The target is a nucleotidyltransferase domain-containing protein from Eubacteriales.

Target sequence: MNDLKPALAQLAKDCGARKLVLFGSRARGDNRPRSDIDLAVFGMPEEHQTRFWCGMDDLPTLLKYDVVFVDDYTSPELLAEIDRDGVILYENQTR

Its site combines a helical stretch (Glu46, Glu47, Gln49, Thr50, Arg51, Trp53, Cys54, Asp57 and Asp58) with the strand residues Lys64, Val67 and Val68. The binder is a helical minibinder of 82 residues.

Starting binder sequence: PRAELRRHSRVFMRQMRGNASRMPIEKLKRTAANFLRQHEKLARAPEVREALRAFAEEVAAMSLDEFRAMLEMLLEEFDRQQ

Co-folded model of the target and the binder:
């Protein structure tokens, strides 16, 4: 898990995300070893989201990703969870 | 080309699984078509690009009921492969 974080951050940056946040059980530290990797992506242009997914698929892990590209449809409850538990993996410094 | 198409299909299904409960079905359908066009742009083999383009057009053209039924079937098959 920890060796994936720099690669995920770089991939999010390359795909134009404003911010990448790990949330859920892995961010809280109460995950099972095989739990999904819960990621919230802020501000990535829609045209780069498939490249982001393809890049994640190439990373050396058997774990599954559960990715939220935060938008107008994202529930307030989920946003609160991300704010409460989230660990920032990448954030664009110019915003 | 078969391995490349399988890879794009796998990634597409992961994208759909992540979005299926997060937006209205009409938006999900447009999103699916957009994802497929992006996969087309990323694909290298011409046969794979054509297959992805054709599927994107089919998704865009089908009714919401057809899309819902197709997606349910695809997600069930995807789940069995896990």
């Amino acid at each position: 898990m920890n060796d994936l974080k720099p690669a995920l951050a770089q991939l999010a940056k390359d795909c134009g995300a404003r911010k990448l946040v790990l949330f859920g059980s892995r961010a809280r530290g109460d995950n099972r070893p095989r739990s999904d990797i819960d990621l919230a992506v802020f501000g990535m242009p829609e045209e780069h989201q498939t490249r982001f997914w393809c890049g994640m698929d190439d990373l050396p892990t058997l774990l599954k990703y559960d990715v939220v590209f935060v938008d107008d449809y994202t529930s307030p409850e989920l946003l609160a969870e991300i704010d409460r538990d989230g660990v920032i993996l990448y954030e664009n410094q110019t915003r | 080309p078969r391995a490349e198409l399988r890879r794009h299909s796998r990634v597409f299904m992961r994208q759909m699984r992540g979005n299926a409960s997060r937006m209205p079905i009409e938006k999900l359908k447009r999103t699916a078509a957009n994802f497929l066009r992006q996969h087309e742009k990323l694909a290298r083999a011409p046969e794979v690009r054509e297959a992805l383009r054709a599927f994107a057009e089919e998704v865009a053209a089908m009714s919401l009921d057809e899309f819902r039924a197709m997606l349910e079937m695809l997600l069930e098959e995807f789940d069995r492969q896990q």

All structures and changes in binding described here come from a computer model, with nothing measured at the bench. Each variant is made from the best design so far, called the template, and compared with it.

What happens when binder arginine 10 is mutated to isoleucine and arginine 14 to tryptophan?

Prediction: The variant is far less likely to bind, by the model. In the template, these first-helix arginines form salt bridges with target Asp57, and Arg14 also lies against target Trp53. The variant cannot be placed reliably, perhaps because neither new side chain offers the aspartate a positive charge.

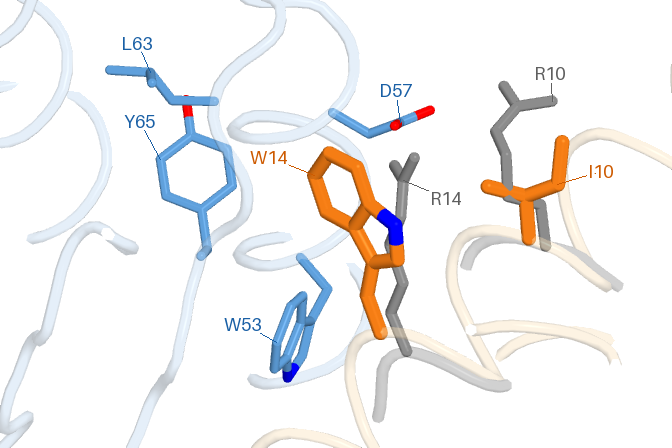
Arginine 10 to isoleucine and arginine 14 to tryptophan, with old side chains in gray, new ones in orange, and target Trp53, Asp57, Leu63 and Tyr65 in blue. Only one of the repeated predictions is pictured each time, with dashes for its possible hydrogen bonds; only those that persist from model to model count as bonds in the text.

How does arginine 7 to leucine, in the same helix, fare?

Prediction: By the model, binding is less likely. Arg7 rests on target Cys54, hydrogen-bonds to its backbone and forms a salt bridge with Asp58. Leucine touches target Cys54, Asp57 and Asp58 but makes no polar bonds, and binder Gln38 loses contact with target Glu47. Nonpolar contact seems a poor substitute for charge here.

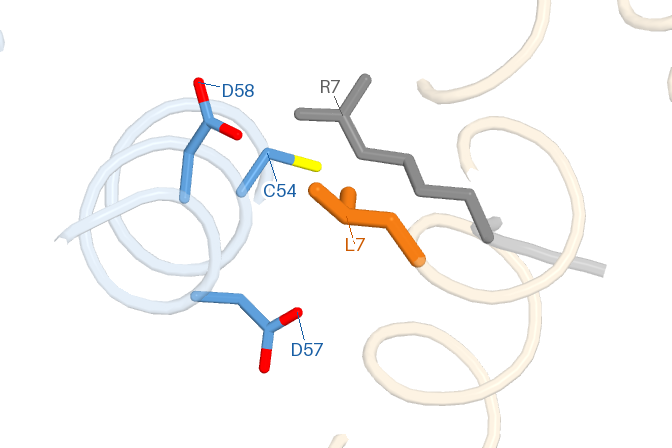
Arginine 7 to leucine, beside target Cys54, Asp57 and Asp58.

What about arginine 7 to methionine with arginine 10 to phenylalanine?

Prediction: The model finds this pair much less likely to bind. The template's salt bridges from these positions to target Asp58 and Asp57 are no longer possible, and no dependable arrangement emerges. Lost charge pairing is a plausible cause, though each mutation's share is unknown.

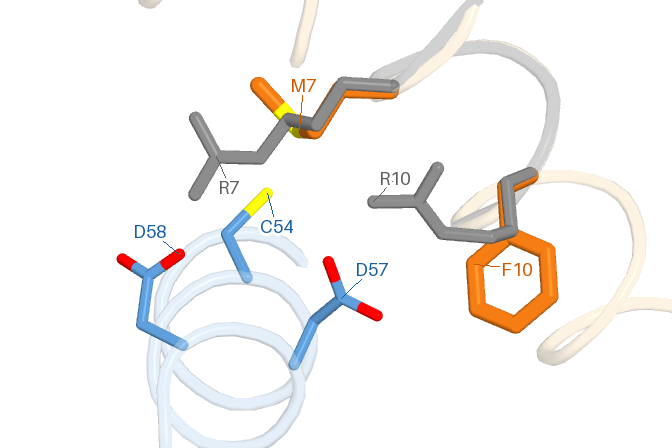
Arginine 7 to methionine and arginine 10 to phenylalanine, overlaid on the template's pose near target Cys54, Asp57 and Asp58.

What follows from arginine 10 to leucine together with arginine 14 to leucine?

Prediction: Binding becomes far less likely in the model, which settles on no clear complex. Leucine suits a helix and could in principle cover target Trp53 as Arg14 does, but it cannot replace either arginine's salt bridge to target Asp57.

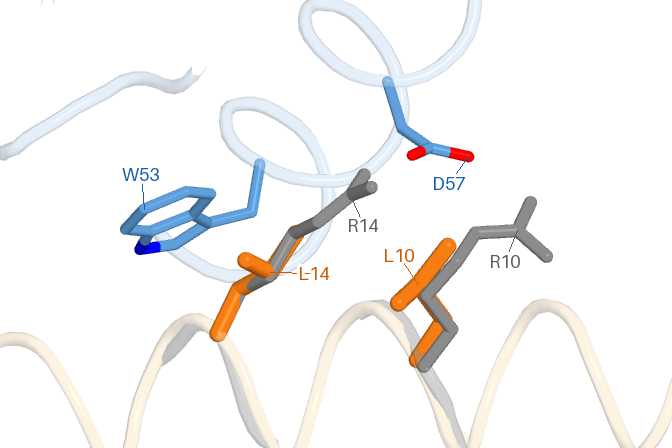
Arginines 10 and 14 to leucine, overlaid on the template's pose near target Trp53 and Asp57.

What does arginine 14 to lysine do?

Prediction: This variant is more likely to bind, by the model, and becomes the template. Like arginine, lysine lies against target Trp53 and pairs with Asp57, its hydrocarbon stem suiting the ring and its charged tip the acid. Elsewhere, binder Lys27 gains a salt bridge with target Asp71. That may contribute, since the unchanged local contacts do not explain the gain.

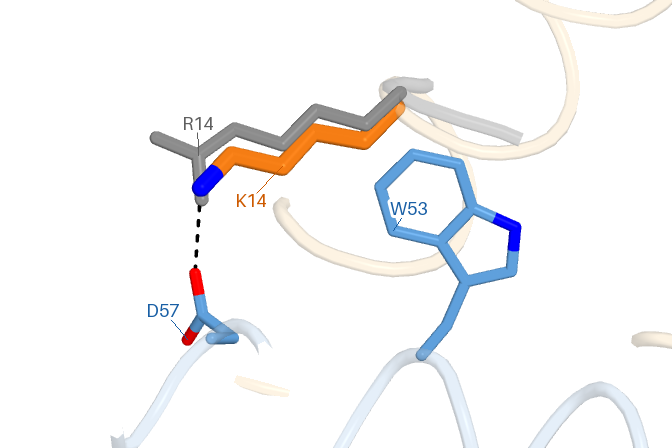
Arginine 14 to lysine, with target Trp53 and Asp57.

With Lys14 in place, what is the effect of arginine 10 to leucine alone?

Prediction: The modelled chance of binding falls sharply. Arg10's salt bridge to target Asp57 disappears, and leucine finds no lasting partner. The binder also shifts, separating its Arg22 from target Asp66 and Val68 and its Lys27 from target Asp71. This suggests that Arg10 helps hold the whole binder in position.

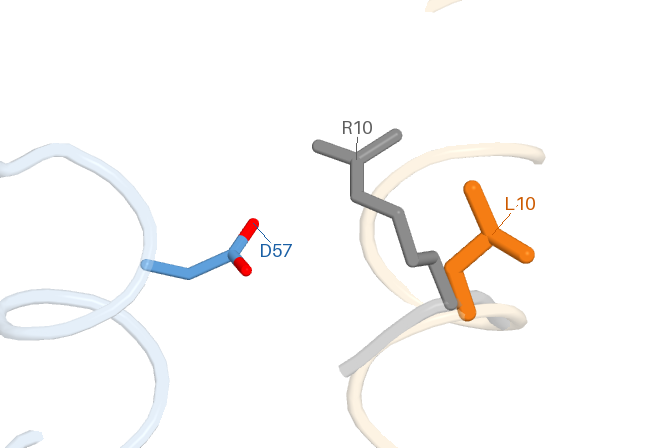
Arginine 10 to leucine, near target Asp57.

How do arginine 7 to serine and histidine 39 to asparagine perform together?

Prediction: They leave the binder much less likely to bind, by the model, and its placement is uncertain. In the template, Arg7 reaches target Cys54 and Asp58, while His39, in the second helix, sits against target Thr50. The smaller replacements may fall short of these partners, but their effects cannot be separated.

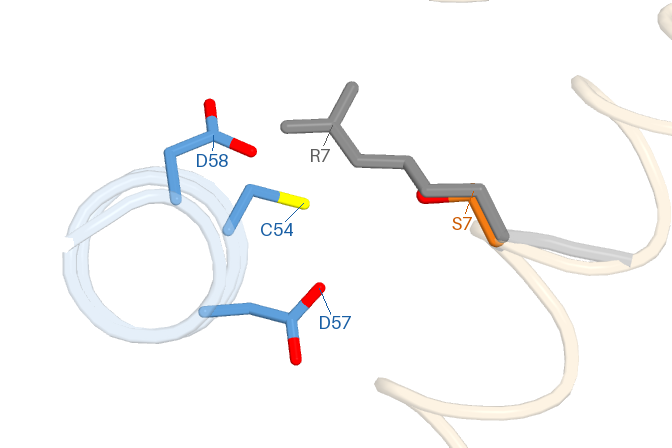
Arginine 7 to serine, overlaid on the template's pose beside target Cys54, Asp57 and Asp58.

What if the second helix takes threonine 31 to glutamate and histidine 39 to methionine?

Prediction: The model rates binding far less likely and gives no trustworthy pose. Thr31 only grazes target Glu46, so glutamate there might bring like charges together. Methionine, meanwhile, replaces the ring resting on target Thr50 with a flexible chain. Either could be responsible.

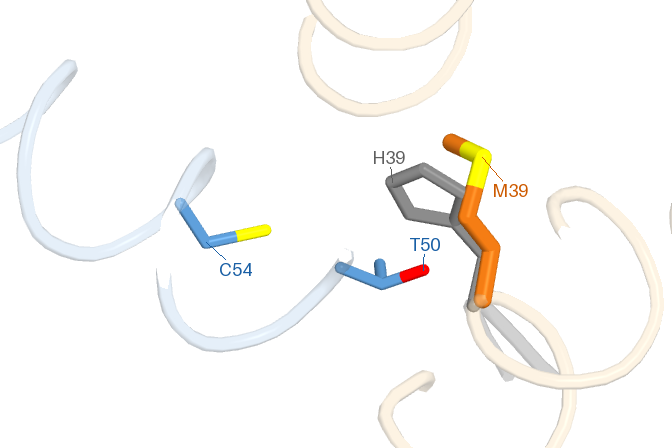
Histidine 39 to methionine, with target Thr50 and Cys54.

What comes of arginine 7 to lysine combined with lysine 41 to glutamate?

Prediction: Binding is more likely, by the model, and both mutations join the template. Lys7 keeps the contact with target Cys54 and the salt bridge to Asp58, though not the backbone hydrogen bond. Position 41, in the second helix, has no consistent contact before or after. Binder Arg22 and Lys27 stop resting on target Val68 and Tyr73, respectively. These changes do not explain the gain, and neither mutation can be credited alone.

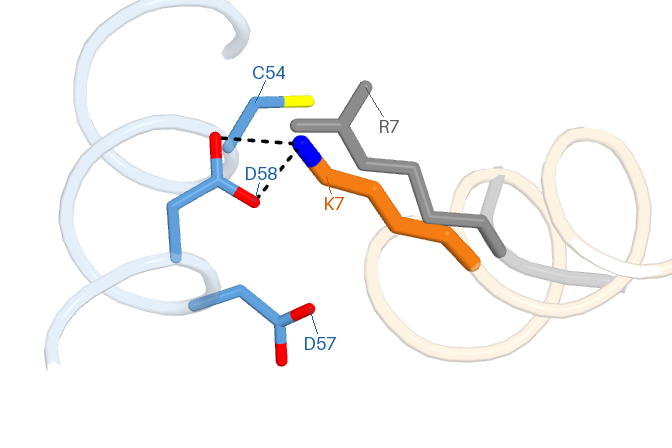
Arginine 7 to lysine, beside target Cys54, Asp57 and Asp58.

How does phenylalanine 35 to isoleucine compare?

Prediction: The model judges it more likely to bind, so Ile35 is carried forward. Both side chains merely brush target Thr50 from the second helix. The smaller residue might let that helix settle better, but the contacts reveal no cause.

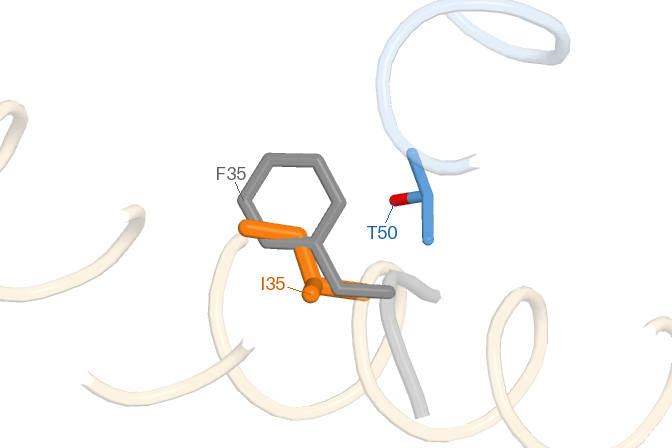
Phenylalanine 35 to isoleucine, near target Thr50.

What happens with arginine 22 to valine, in a binder loop?

Prediction: The variant is about as likely to bind as the template, by the model, and is not kept. Arg22 hydrogen-bonds to the backbone of target Val67, whereas valine makes no persistent contact. That bond apparently adds little.

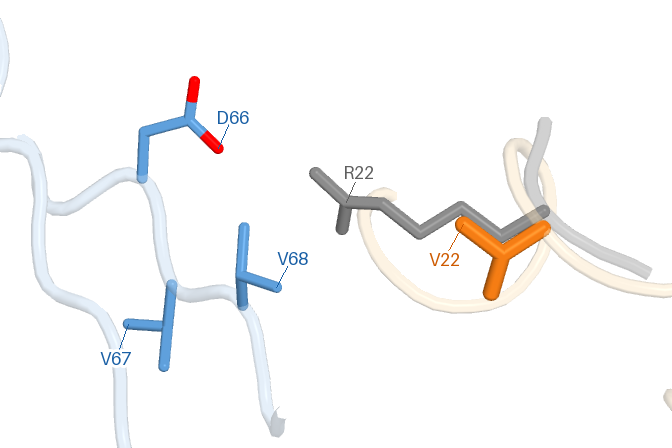
Arginine 22 to valine, with target Asp66, Val67 and Val68.

What is the result of histidine 39 to tyrosine?

Prediction: By the model, this mutation makes binding far less likely. His39 fits against target Thr50, but with tyrosine the binder has no well-defined position. The longer aromatic side chain may be too large for the space.

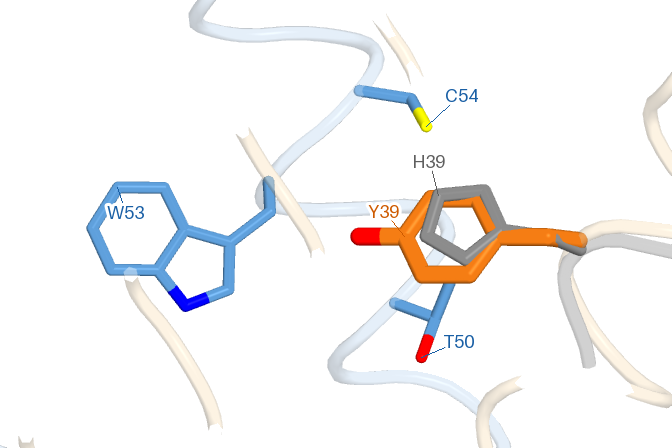
Histidine 39 to tyrosine, beside target Thr50, Trp53 and Cys54.

And alanine 61 to arginine, in the binder's third helix?

Prediction: The modelled likelihood of binding is essentially unchanged, and the template stays. Neither residue holds a contact with the target, so the added charge presumably has nothing there to pair with.

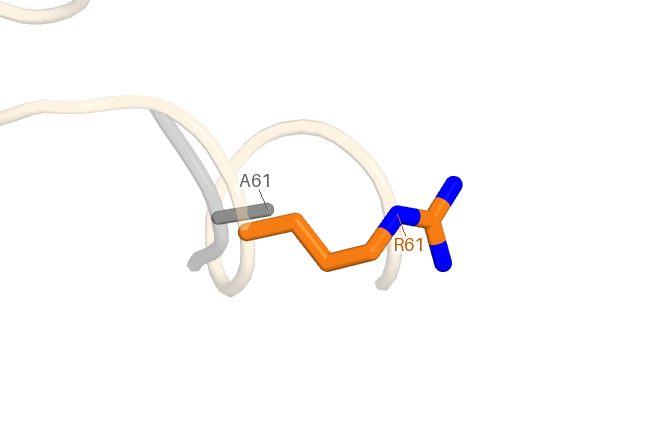
Alanine 61 to arginine, with no target residue near enough to draw.

How does the binder respond to histidine 8 to phenylalanine plus methionine 70 to histidine?

Prediction: It is less likely to bind, according to the model. His8, in the first helix, skims target Cys54, and phenylalanine makes fuller contact with it. Position 70, in the fourth helix, engages the target in neither form. The contacts do not account for the decline, which could stem from either mutation.

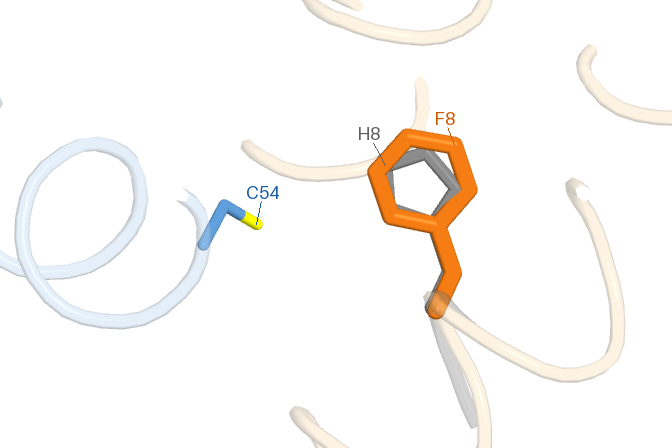
Histidine 8 to phenylalanine, near target Cys54.

What about histidine 8 to leucine?

Prediction: Binding comes out less likely in the model. Leucine, like histidine, only grazes target Cys54, while binder Lys7 gains a contact with target Asp57. Position 8 may prefer a polar residue, though the contacts do not show why.

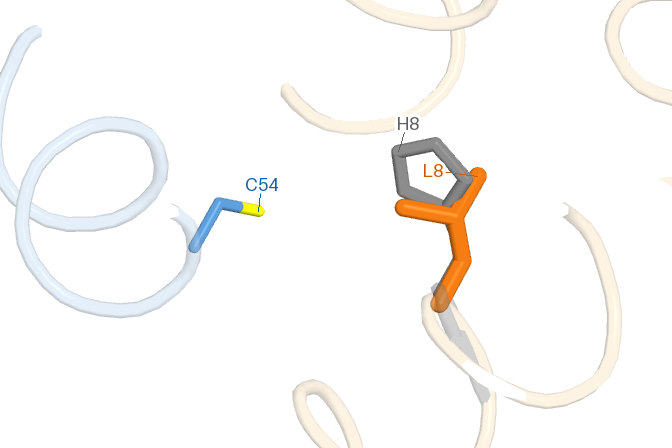
Histidine 8 to leucine, near target Cys54.

What do arginine 10 to aspartate and glutamine 38 to leucine do together?

Prediction: The model makes this variant much less likely to bind. Asp10 loses the salt bridge to target Asp57 and may repel it. In the second helix, Gln38 touches target Glu47 and Thr50 and hydrogen-bonds to the threonine, whereas leucine retains only nonpolar contact with Thr50. Losing Arg10 could explain the drop by itself, so the cost of Leu38 is unknown.

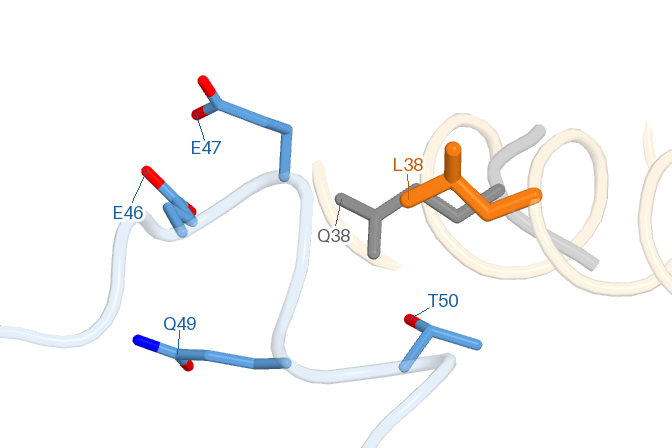
Glutamine 38 to leucine, with target Glu46, Glu47, Gln49 and Thr50.

How does arginine 10 to lysine fare alongside histidine 39 to threonine?

Prediction: Binding is far less likely, by the model. Although positive, Lys10 fails to maintain the salt bridge with target Asp57, possibly because its reach is shorter. Thr39 scarcely meets target Thr50, where histidine sits snugly, and binder Leu42 gains contact with target Cys54. Either mutation, or both, may cause the loss.

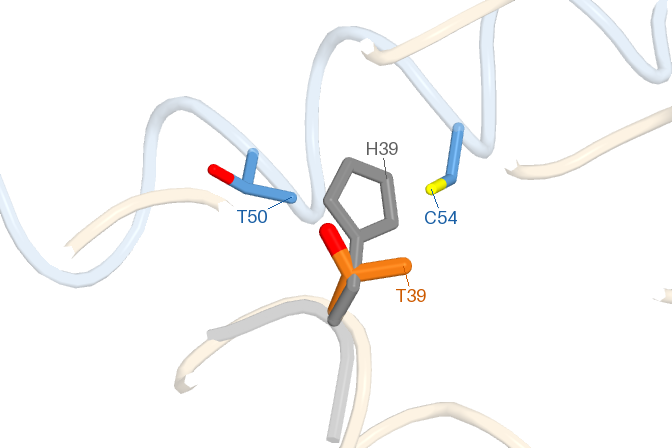
Histidine 39 to threonine, beside target Thr50 and Cys54.

The best design overall carries arginine 7 to lysine, arginine 14 to lysine, phenylalanine 35 to isoleucine and lysine 41 to glutamate. By the model, it is far more likely to bind than the starting design, and its interface is predicted with confidence.

Final binder sequence: PRAELRKHSRVFMKQMRGNASRMPIEKLKRTAANILRQHEELARAPEVREALRAFAEEVAAMSLDEFRAMLEMLLEEFDRQQ

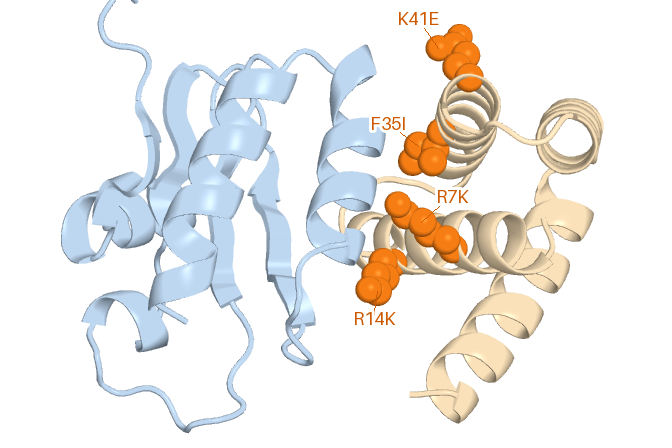
The whole final complex, with the target in pale blue, the binder in pale orange and side chains that differ from the start as orange spheres.

For this target, the predictions favor a first helix that presents positive side chains to target Asp57 and Asp58: arginine at 10, lysine at 14, and a positive residue at 7, where lysine is favored in combination with Glu41. Binder Val11 supplies a small nonpolar surface against target Trp53, Cys54 and Asp57, and binder Gln15 hydrogen-bonds to target Thr50, although neither position is varied.

On the second helix, the predictions favor surrounding target Thr50 with a hydrogen-bonding glutamine at 38, a compact histidine at 39 and isoleucine over phenylalanine at 35, next to the unvaried Leu42. Binder positions 22 and 61 appear tolerant. The predictions weigh against replacing Arg10, removing the charge at 7, putting tyrosine at 39 or making position 8 hydrophobic.